# A Minibinder on the Helical Face of an ArsR Family Regulator

The binder covers a helical surface of an ArsR family transcriptional regulator from Enterobacterales, where aromatic side chains lie among charged and polar ones. Every structure here is a model, and every verdict on binding is a prediction rather than a measurement.

Target sequence: MNKENAVIIFESLASGIRLDIYRLLVKAGLEGRVAGDLAQELSLAPNKLSFHLKAMTHAGLTSVEQEGRYQRYRANIPVMLDVIAYLTEECCSGHPEECASLRKASSCSSAVLPNVSTKKD

Starting sequence of the 92-residue binder: NQQQQQRQRAKRALERAKSFIKATVSDDESEDEVEDDREEYVSMFALQVPDYSPDEIRMLLRFAEEEDERSYTSAQRRALRMFKRLLRRLLQ

Predicted structure:
Amino acid sequence: MNKENAVIIFESLASGIRLDIYRLLVKAGLEGRVAGDLAQELSLAPNKLSFHLKAMTHAGLTSVEQEGRYQRYRANIPVMLDVIAYLTEECCSGHPEECASLRKASSCSSAVLPNVSTKKD
Amino acid sequence: NQQQQQRQRAKRALERAKSFIKATVSDDESEDEVEDDREEYVSMFALQVPDYSPDEIRMLLRFAEEEDERSYTSAQRRALRMFKRLLRRLLQ
């Protein structure tokens, strides 16, 4: 993960519709969702959903698998975790004990938080 | 130097816009289908140039106007025109 890739990810998430899509795909987990079902749940015209899904796949936020006539989308959860790791790299100048209370103040589960890196080489 | 850095930023921005157009405009899409998504395209393009100086926008627009469009479909050319129109508006 580098700055240029992180910016591309944030640009793609800078949309209420794309945030909703991503959260539904995360909820679906490894199974993912068929594009038609996403369109119905979000009350979006299929062409509108298609633009957003293509934009998100291009950014690396989602993947698509062809299932006969249907397209199944999945969230790229590792990429999002890598973005969080990139942003939190070298937290508190490499003193993770100074960040422990800040991490505990978050509602985020420690099971999904990346380790706080003290250095990257 | 600074002018070379600005030129590289502008070239990179054009390549990003081209890559986005190619990824989102299918070979089978019509110009009307791209036009229906105008607001989405313009929004995404605007996010790609948030801190560009007027000189960088001028360089980017020049590169986009010089782009060889012979390999583009008519729908892709429509999206590229949306990008160029946005850049012209930013220079006003």
């Amino acid at each position: 993960m580098n700055k240029e890739n992180a910016v591309i990810i944030f640009e793609s998430l800078a949309s209420g519709i794309r945030l909703d899509i991503y959260r539904l795909l995360v909820k679906a987990g490894l199974e993912g969702r068929v594009a038609g079902d996403l369109a119905q749940e979000l009350s979006l015209a299929p062409n509108k959903l298609s633009f957003h899904l293509k934009a998100m796949t291009h950014a690396g936020l989602t993947s698509v698998e062809q299932e006969g006539r249907y397209q199944r989308y999945r969230a790229n959860i590792p990429v999002m975790l890598d973005v969080i790791a990139y942003l939190t790299e070298e937290c508190c100048s490499g003193h993770p004990e100074e960040c422990a209370s800040l991490r505990k103040a978050s509602s985020c589960s420690s099971a999904v938080l990346p380790n706080v890196s003290t250095k990257k080489d | 130097n600074q002018q070379q850095q600005q030129r590289q930023r502008a070239k990179r921005a054009l390549e990003r816009a081209k890559s986005f157009i190619k990824a989102t405009v299918s070979d089978d899409e019509s110009e009307d289908e791209v036009e229906d998504d105008r607001e989405e395209y313009v929004s995404m393009f605007a996010l790609q140039v948030p801190d560009y100086s007027p000189d960088e926008i001028r360089m980017l627009l020049r590169f986009a106007e010089e782009e060889d469009e012979r390999s583009y479909t008519s729908a892709q050319r429509r999206a590229l025109r949306m990008f160029k129109r946005l850049l012209r508006r930013l220079l006003q």

The binder's first helix lies against target Glu11, Phe51, Lys54, Ala55 and His58, and the following loop also reaches Lys54. Its second helix meets target Lys48, Phe51 and Glu11. Each trial mutates the best design so far, called the parent sequence.

## The two contacting helices

In trial 1, Lys18 to Arg seems to hurt predicted binding badly. Binder Lys18, in the first helix, has no steady target contact, and arginine keeps its charge, yet the variant finds no reliable binding pose. The contacts do not explain this, and lysine stays.

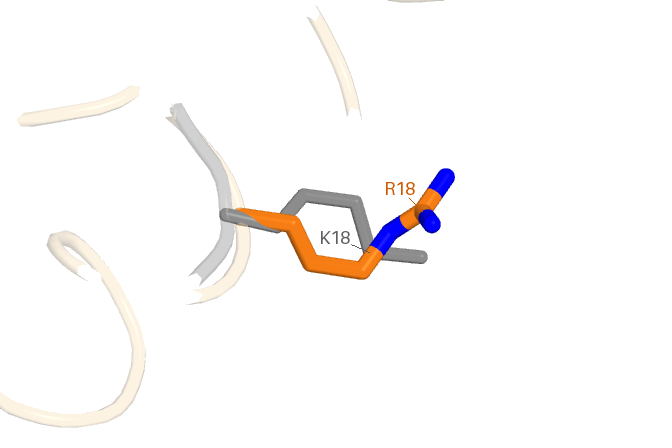
Lys18 to Arg on the parent's pose, with the old side chain gray and the new one orange; target residues, blue in these close-ups, are too distant to appear. Each close-up shows one of several predicted models, with close polar atoms joined by dashes; the text goes by what most predictions agree on, which may be fewer bonds.

Trial 2 evaluates Asp36 to Glu with Asp37 to Leu, which together help predicted binding. Both lie in the second helix. Binder Asp36 makes a backbone hydrogen bond with target Lys48, whereas the longer Glu36 hydrogen-bonds to target Asn47. Binder Asp37 touches target Phe51 and forms a salt bridge with Lys48; Leu37 gives up that bridge and packs against Asn47, Lys48 and Phe51. A nonpolar side chain plausibly suits the aromatic ring and the lysine's hydrocarbon stem, although this trial cannot apportion the credit. Despite losing the hydrogen bond from binder Ser26 to target Lys54, the variant becomes the parent sequence.

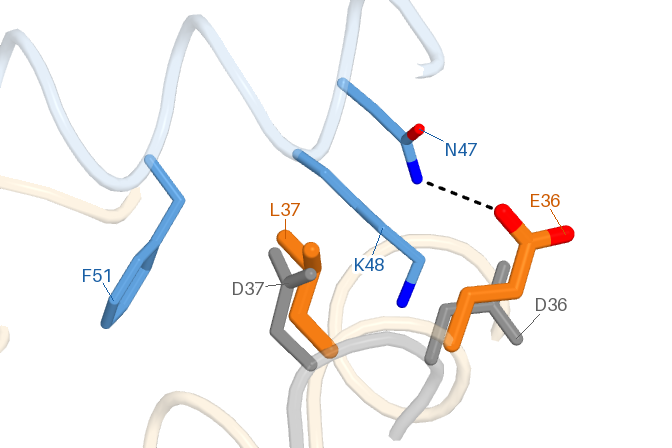
Asp36 to Glu and Asp37 to Leu beside target Asn47, Lys48 and Phe51.

Trial 3 places Arg16 to Tyr and Leu47 to Tyr on the binder, and predicted binding is far below the parent's. In the first helix, Tyr16 rests on target Ile8 but cannot replace the salt bridge from Arg16 to target Glu11. In the second, Tyr47 touches target Glu11 and Ala14, as leucine does. The lost charge pair is a likely cause, though the added bulk may also matter. Neither mutation is kept.

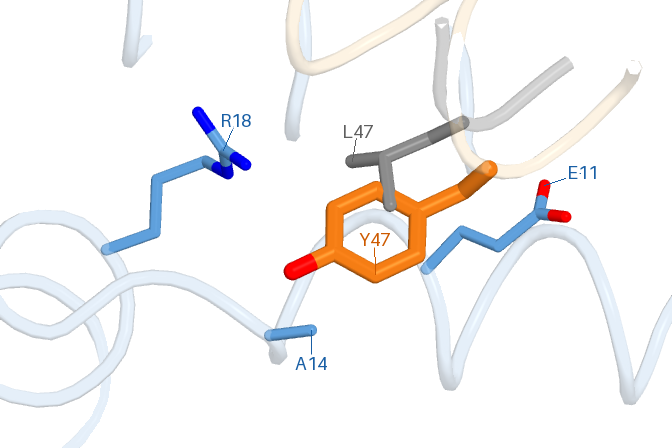
Leu47 to Tyr beside target Glu11, Ala14 and Arg18.

## Around target Phe51 and His58

Trial 4 combines Thr24 to Asn and Tyr41 to Glu; the binder is now expected to bind much less readily. Binder Thr24, in the first helix, packs against target Phe51 and Lys54, while Tyr41 meets Phe51 from the second. Both replacements bring more polar groups to that ring, which may be why no convincing complex emerges. The pair is discarded.

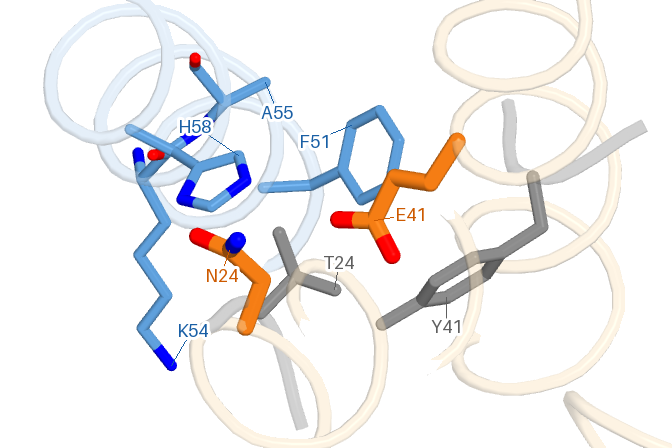
Thr24 to Asn and Tyr41 to Glu on the parent's pose, near target Phe51, Lys54, Ala55 and His58.

In trial 5, the prediction for Glu36 to Asp is essentially no change. The shorter acid loses the hydrogen bond to target Asn47 and only grazes Asn47 and Lys48. That bond therefore appears dispensable, and since this mutation reverses half of trial 2, the earlier gain points to binder Leu37. The parent sequence retains Glu36.

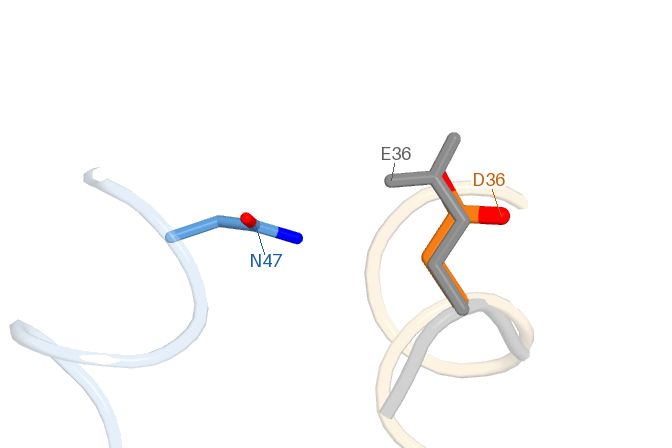
Glu36 to Asp beside target Asn47.

With Thr24 to Gln introduced in trial 6, predicted affinity falls steeply. The compact threonine fits against target Phe51 and Lys54, whereas the glutamine variant has no dependable pose. The site may lack room for a longer, polar amide, which would also be consistent with the asparagine result. Threonine stays.

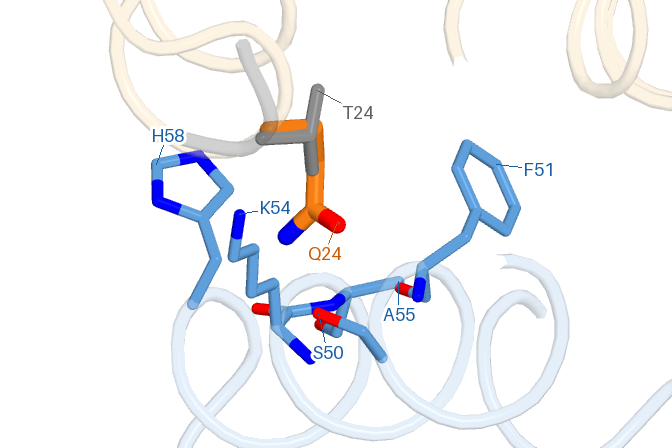
Thr24 to Gln on the parent's pose, near target Ser50, Phe51, Lys54, Ala55 and His58.

In trial 7, Ser19 to Glu with Ala23 to Asp appears very damaging to modeled binding. These small residues of the first helix both face target His58, the serine forming a hydrogen bond and the alanine packing against it. With the two acids, the binder has no well-defined placement. Crowding or buried charge could be responsible, but neither mutation can be singled out, and both are dropped.

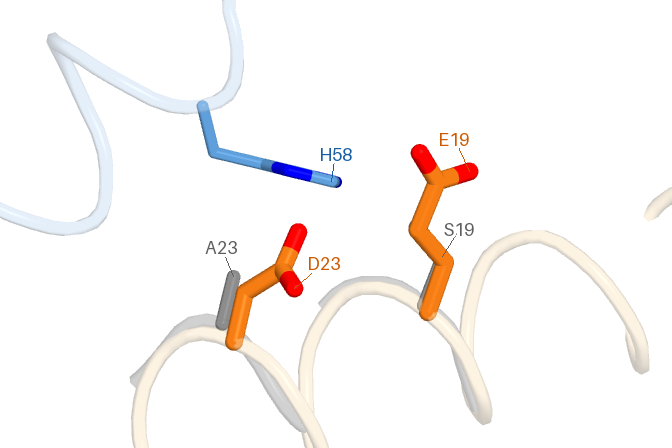
Ser19 to Glu and Ala23 to Asp on the parent's pose, beside target His58.

## The third helix and the contact face of the second

Trial 8 tests Pro54 to Asp, which severely weakens predicted binding. Binder Pro54 lies in the third helix without lasting target contact, so no lost interaction accounts for the absence of a reliable pose. Proline's rigid backbone may help shape the binder itself, and it is retained.

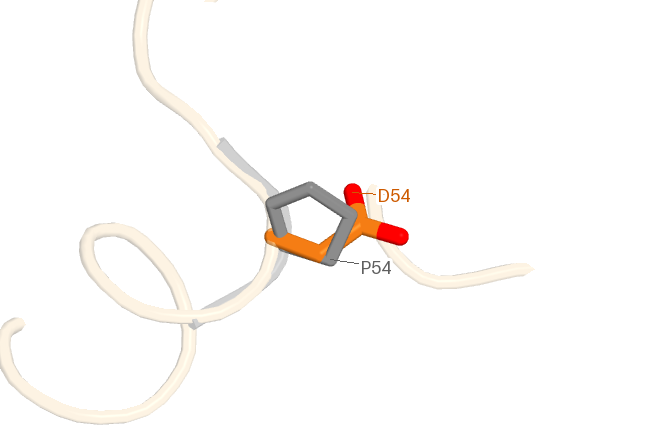
Pro54 to Asp on the parent's pose, with no target residue near enough to draw.

Trial 9 makes Tyr41 to Glu alone, and computed binding is far down on the parent's. An acid replaces the ring that packs against target Phe51, and no credible complex forms. This mutation is thus sufficient for a loss like that of trial 4, probably because a carboxylate is a poor partner for a phenyl ring. Tyrosine stays.

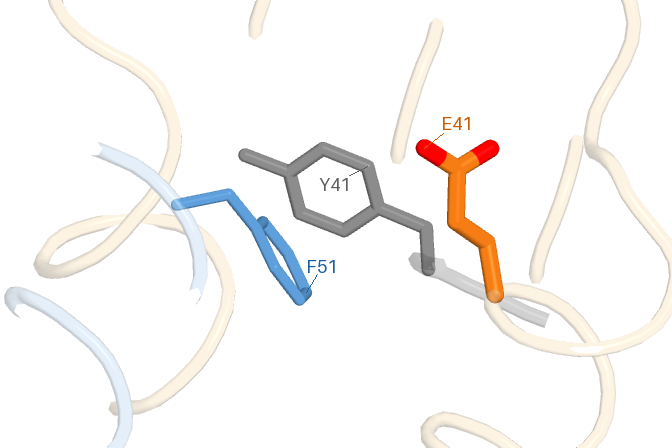
Tyr41 to Glu on the parent's pose, beside target Phe51.

Trial 10 introduces Leu37 to Ile; the binder is predicted to engage the target far less readily. Leucine's packing against target Asn47, Lys48 and Phe51 gives way to an uncertain pose. The two side chains are nonpolar isomers, so shape is the likely issue: isoleucine branches next to the backbone, which may spoil the fit or strain the helix. Leucine is kept.

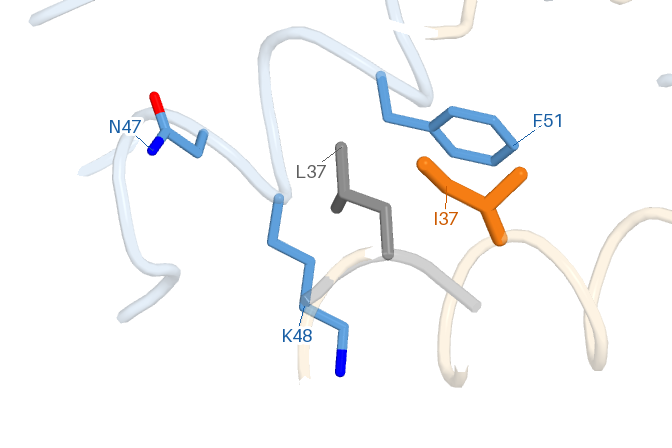
Leu37 to Ile beside target Asn47, Lys48 and Phe51.

In trial 11, the computed verdict on Gln48 to Met is a gain. Binder Gln48, in the second helix, only brushes target Glu11, and methionine makes no steady target contact. Elsewhere, binder Ser26 regains its hydrogen bond to target Lys54, while binder Leu47 loses touch with target Ala14. The benefit may be indirect, as the contacts offer no clear explanation. Met48 joins Glu36 and Leu37 in the parent sequence.

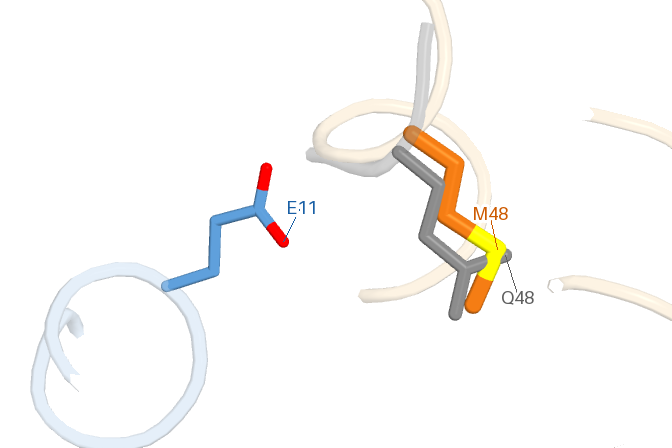
Gln48 to Met near target Glu11.

## Facing target Lys48 and Phe51

With Leu37 to Lys and Tyr41 to Lys in trial 12, expected affinity drops sharply. Two binder side chains that pack against target Phe51 become positively charged, one of them beside target Lys48, and the model settles on no reliable pose. Lost packing and charge repulsion are both plausible causes. Neither lysine is adopted.

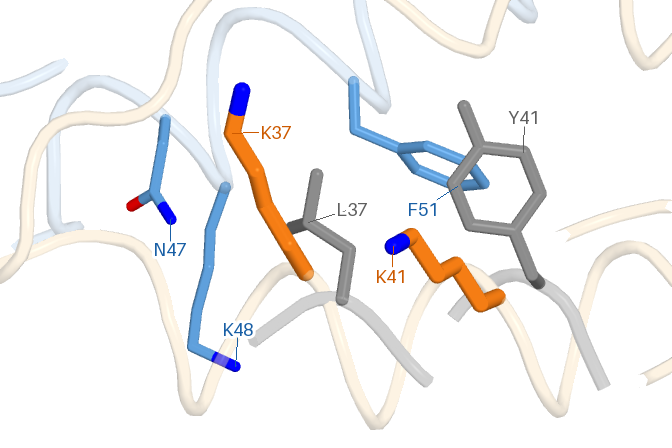
Leu37 to Lys and Tyr41 to Lys on the parent's pose, near target Asn47, Lys48 and Phe51.

In trial 13, Glu36 to Asp with Leu37 to Glu seems to hurt predicted binding greatly. Binder Asp36 merely grazes target Asn47 instead of hydrogen-bonding to it. Glu37 leaves Asn47, still touches Lys48 and Phe51, and forms a salt bridge with Lys48. Binder Thr24 gains packing against target Phe51 and Ala55, but binder Met44 loses Phe51. Because Asp36 is neutral in trial 5, Glu37 is the likelier cause, suggesting that a salt bridge here cannot replace leucine's nonpolar surface. The parent sequence stands.

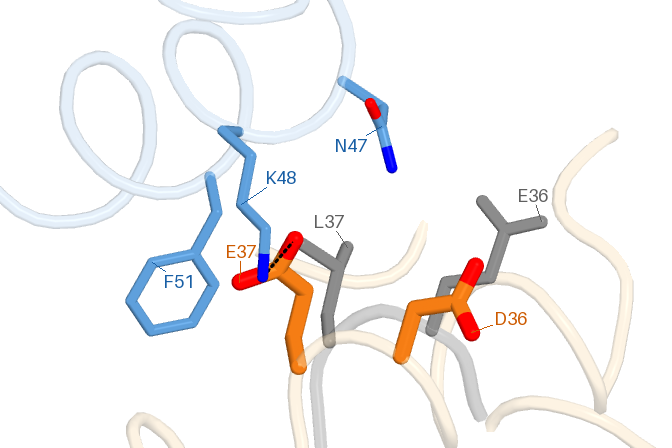
Glu36 to Asp and Leu37 to Glu beside target Asn47, Lys48 and Phe51.

Trial 14 evaluates Tyr41 to Asn with Met44 to Ile, which greatly weakens modeled binding. Both second-helix positions still touch target Phe51, and Ile44 also reaches target Arg18, while binder Leu37 loses target Asn47. A small amide may cover Phe51 less well than a ring, and isoleucine may adapt less readily than flexible methionine. Their effects cannot be separated, and neither is kept.

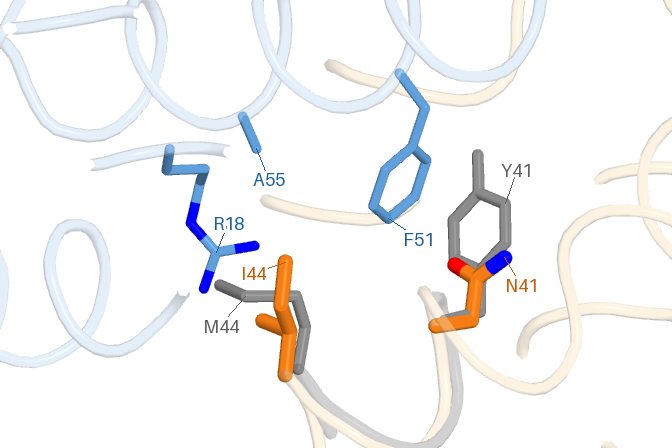
Tyr41 to Asn and Met44 to Ile beside target Arg18, Phe51 and Ala55.

## The aromatic contact and the periphery

Trial 15 pairs Tyr41 to Phe with Pro50 to Phe, and predicted binding is about level with the parent's. Binder Phe41 preserves the packing against target Phe51, suggesting that the ring matters more than the hydroxyl. Binder position 50, in a loop, has no steady target contact before or after. Binder Thr24 and Leu47 pick up target Phe51 and Ala14, respectively, while binder Ser26 loses its bond to target Lys54. The parent sequence is unchanged.

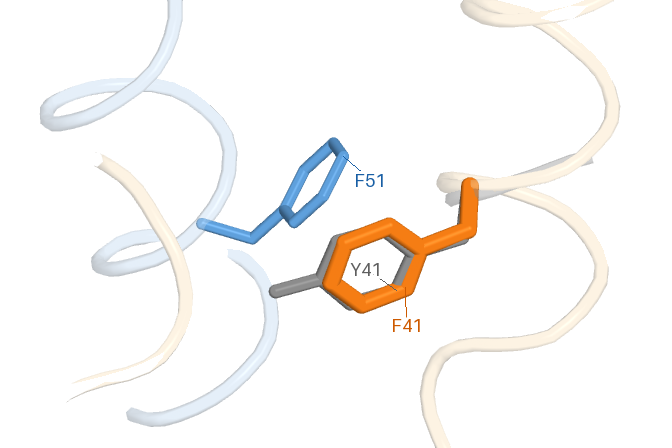
Tyr41 to Phe beside target Phe51.

Trial 16 introduces Gln8 to Arg; the binder is expected to bind much as before. Neither side chain at this first-helix position holds a contact with the target, so the added charge presumably has little to act on. Glutamine stays.

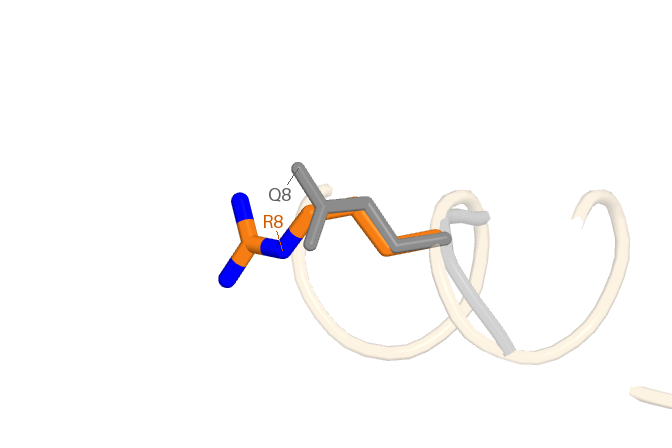
Gln8 to Arg, with no target residue near enough to draw.

## What the target favors

The best design carries Asp36 to Glu, Asp37 to Leu and Gln48 to Met. It is predicted to bind far better than the starting design, through a confidently modeled interface.

Final sequence: NQQQQQRQRAKRALERAKSFIKATVSDDESEDEVEELREEYVSMFALMVPDYSPDEIRMLLRFAEEEDERSYTSAQRRALRMFKRLLRRLLQ

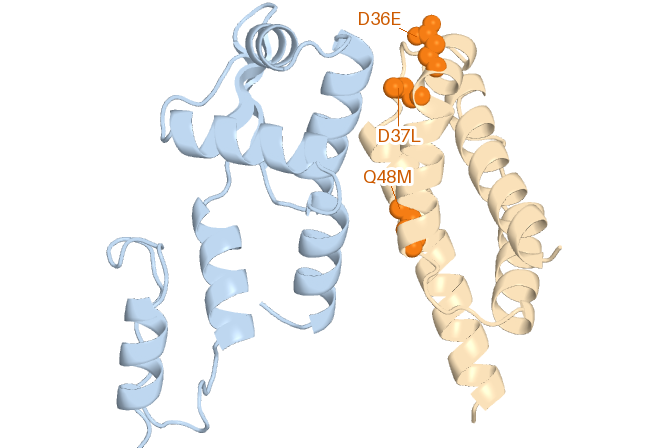
The final complex, with the target pale blue, the binder pale orange and the side chains that differ from the start as orange spheres.

The predictions favor a largely nonpolar enclosure for target Phe51, built from binder Phe20, Leu37, Tyr41 and Met44. Position 37 does best with leucine, and position 41 with an aromatic ring. Around this center, the models pair binder Glu40 with target Lys48, binder Ser26 and Glu29 with target Lys54, and binder Arg16 with target Glu11, although none of these is tested alone. Small residues appear to suit binder positions 19 and 23, against target His58, and position 24, against target Lys54. Binder position 36 accepts either acid.

The predictions argue against charge at binder positions 37 and 41, isoleucine at 37, glutamine at 24, and paired acids at 19 and 23. They also favor keeping binder Lys18, Met48 and Pro54, which matter in the models despite making no steady contact with the target.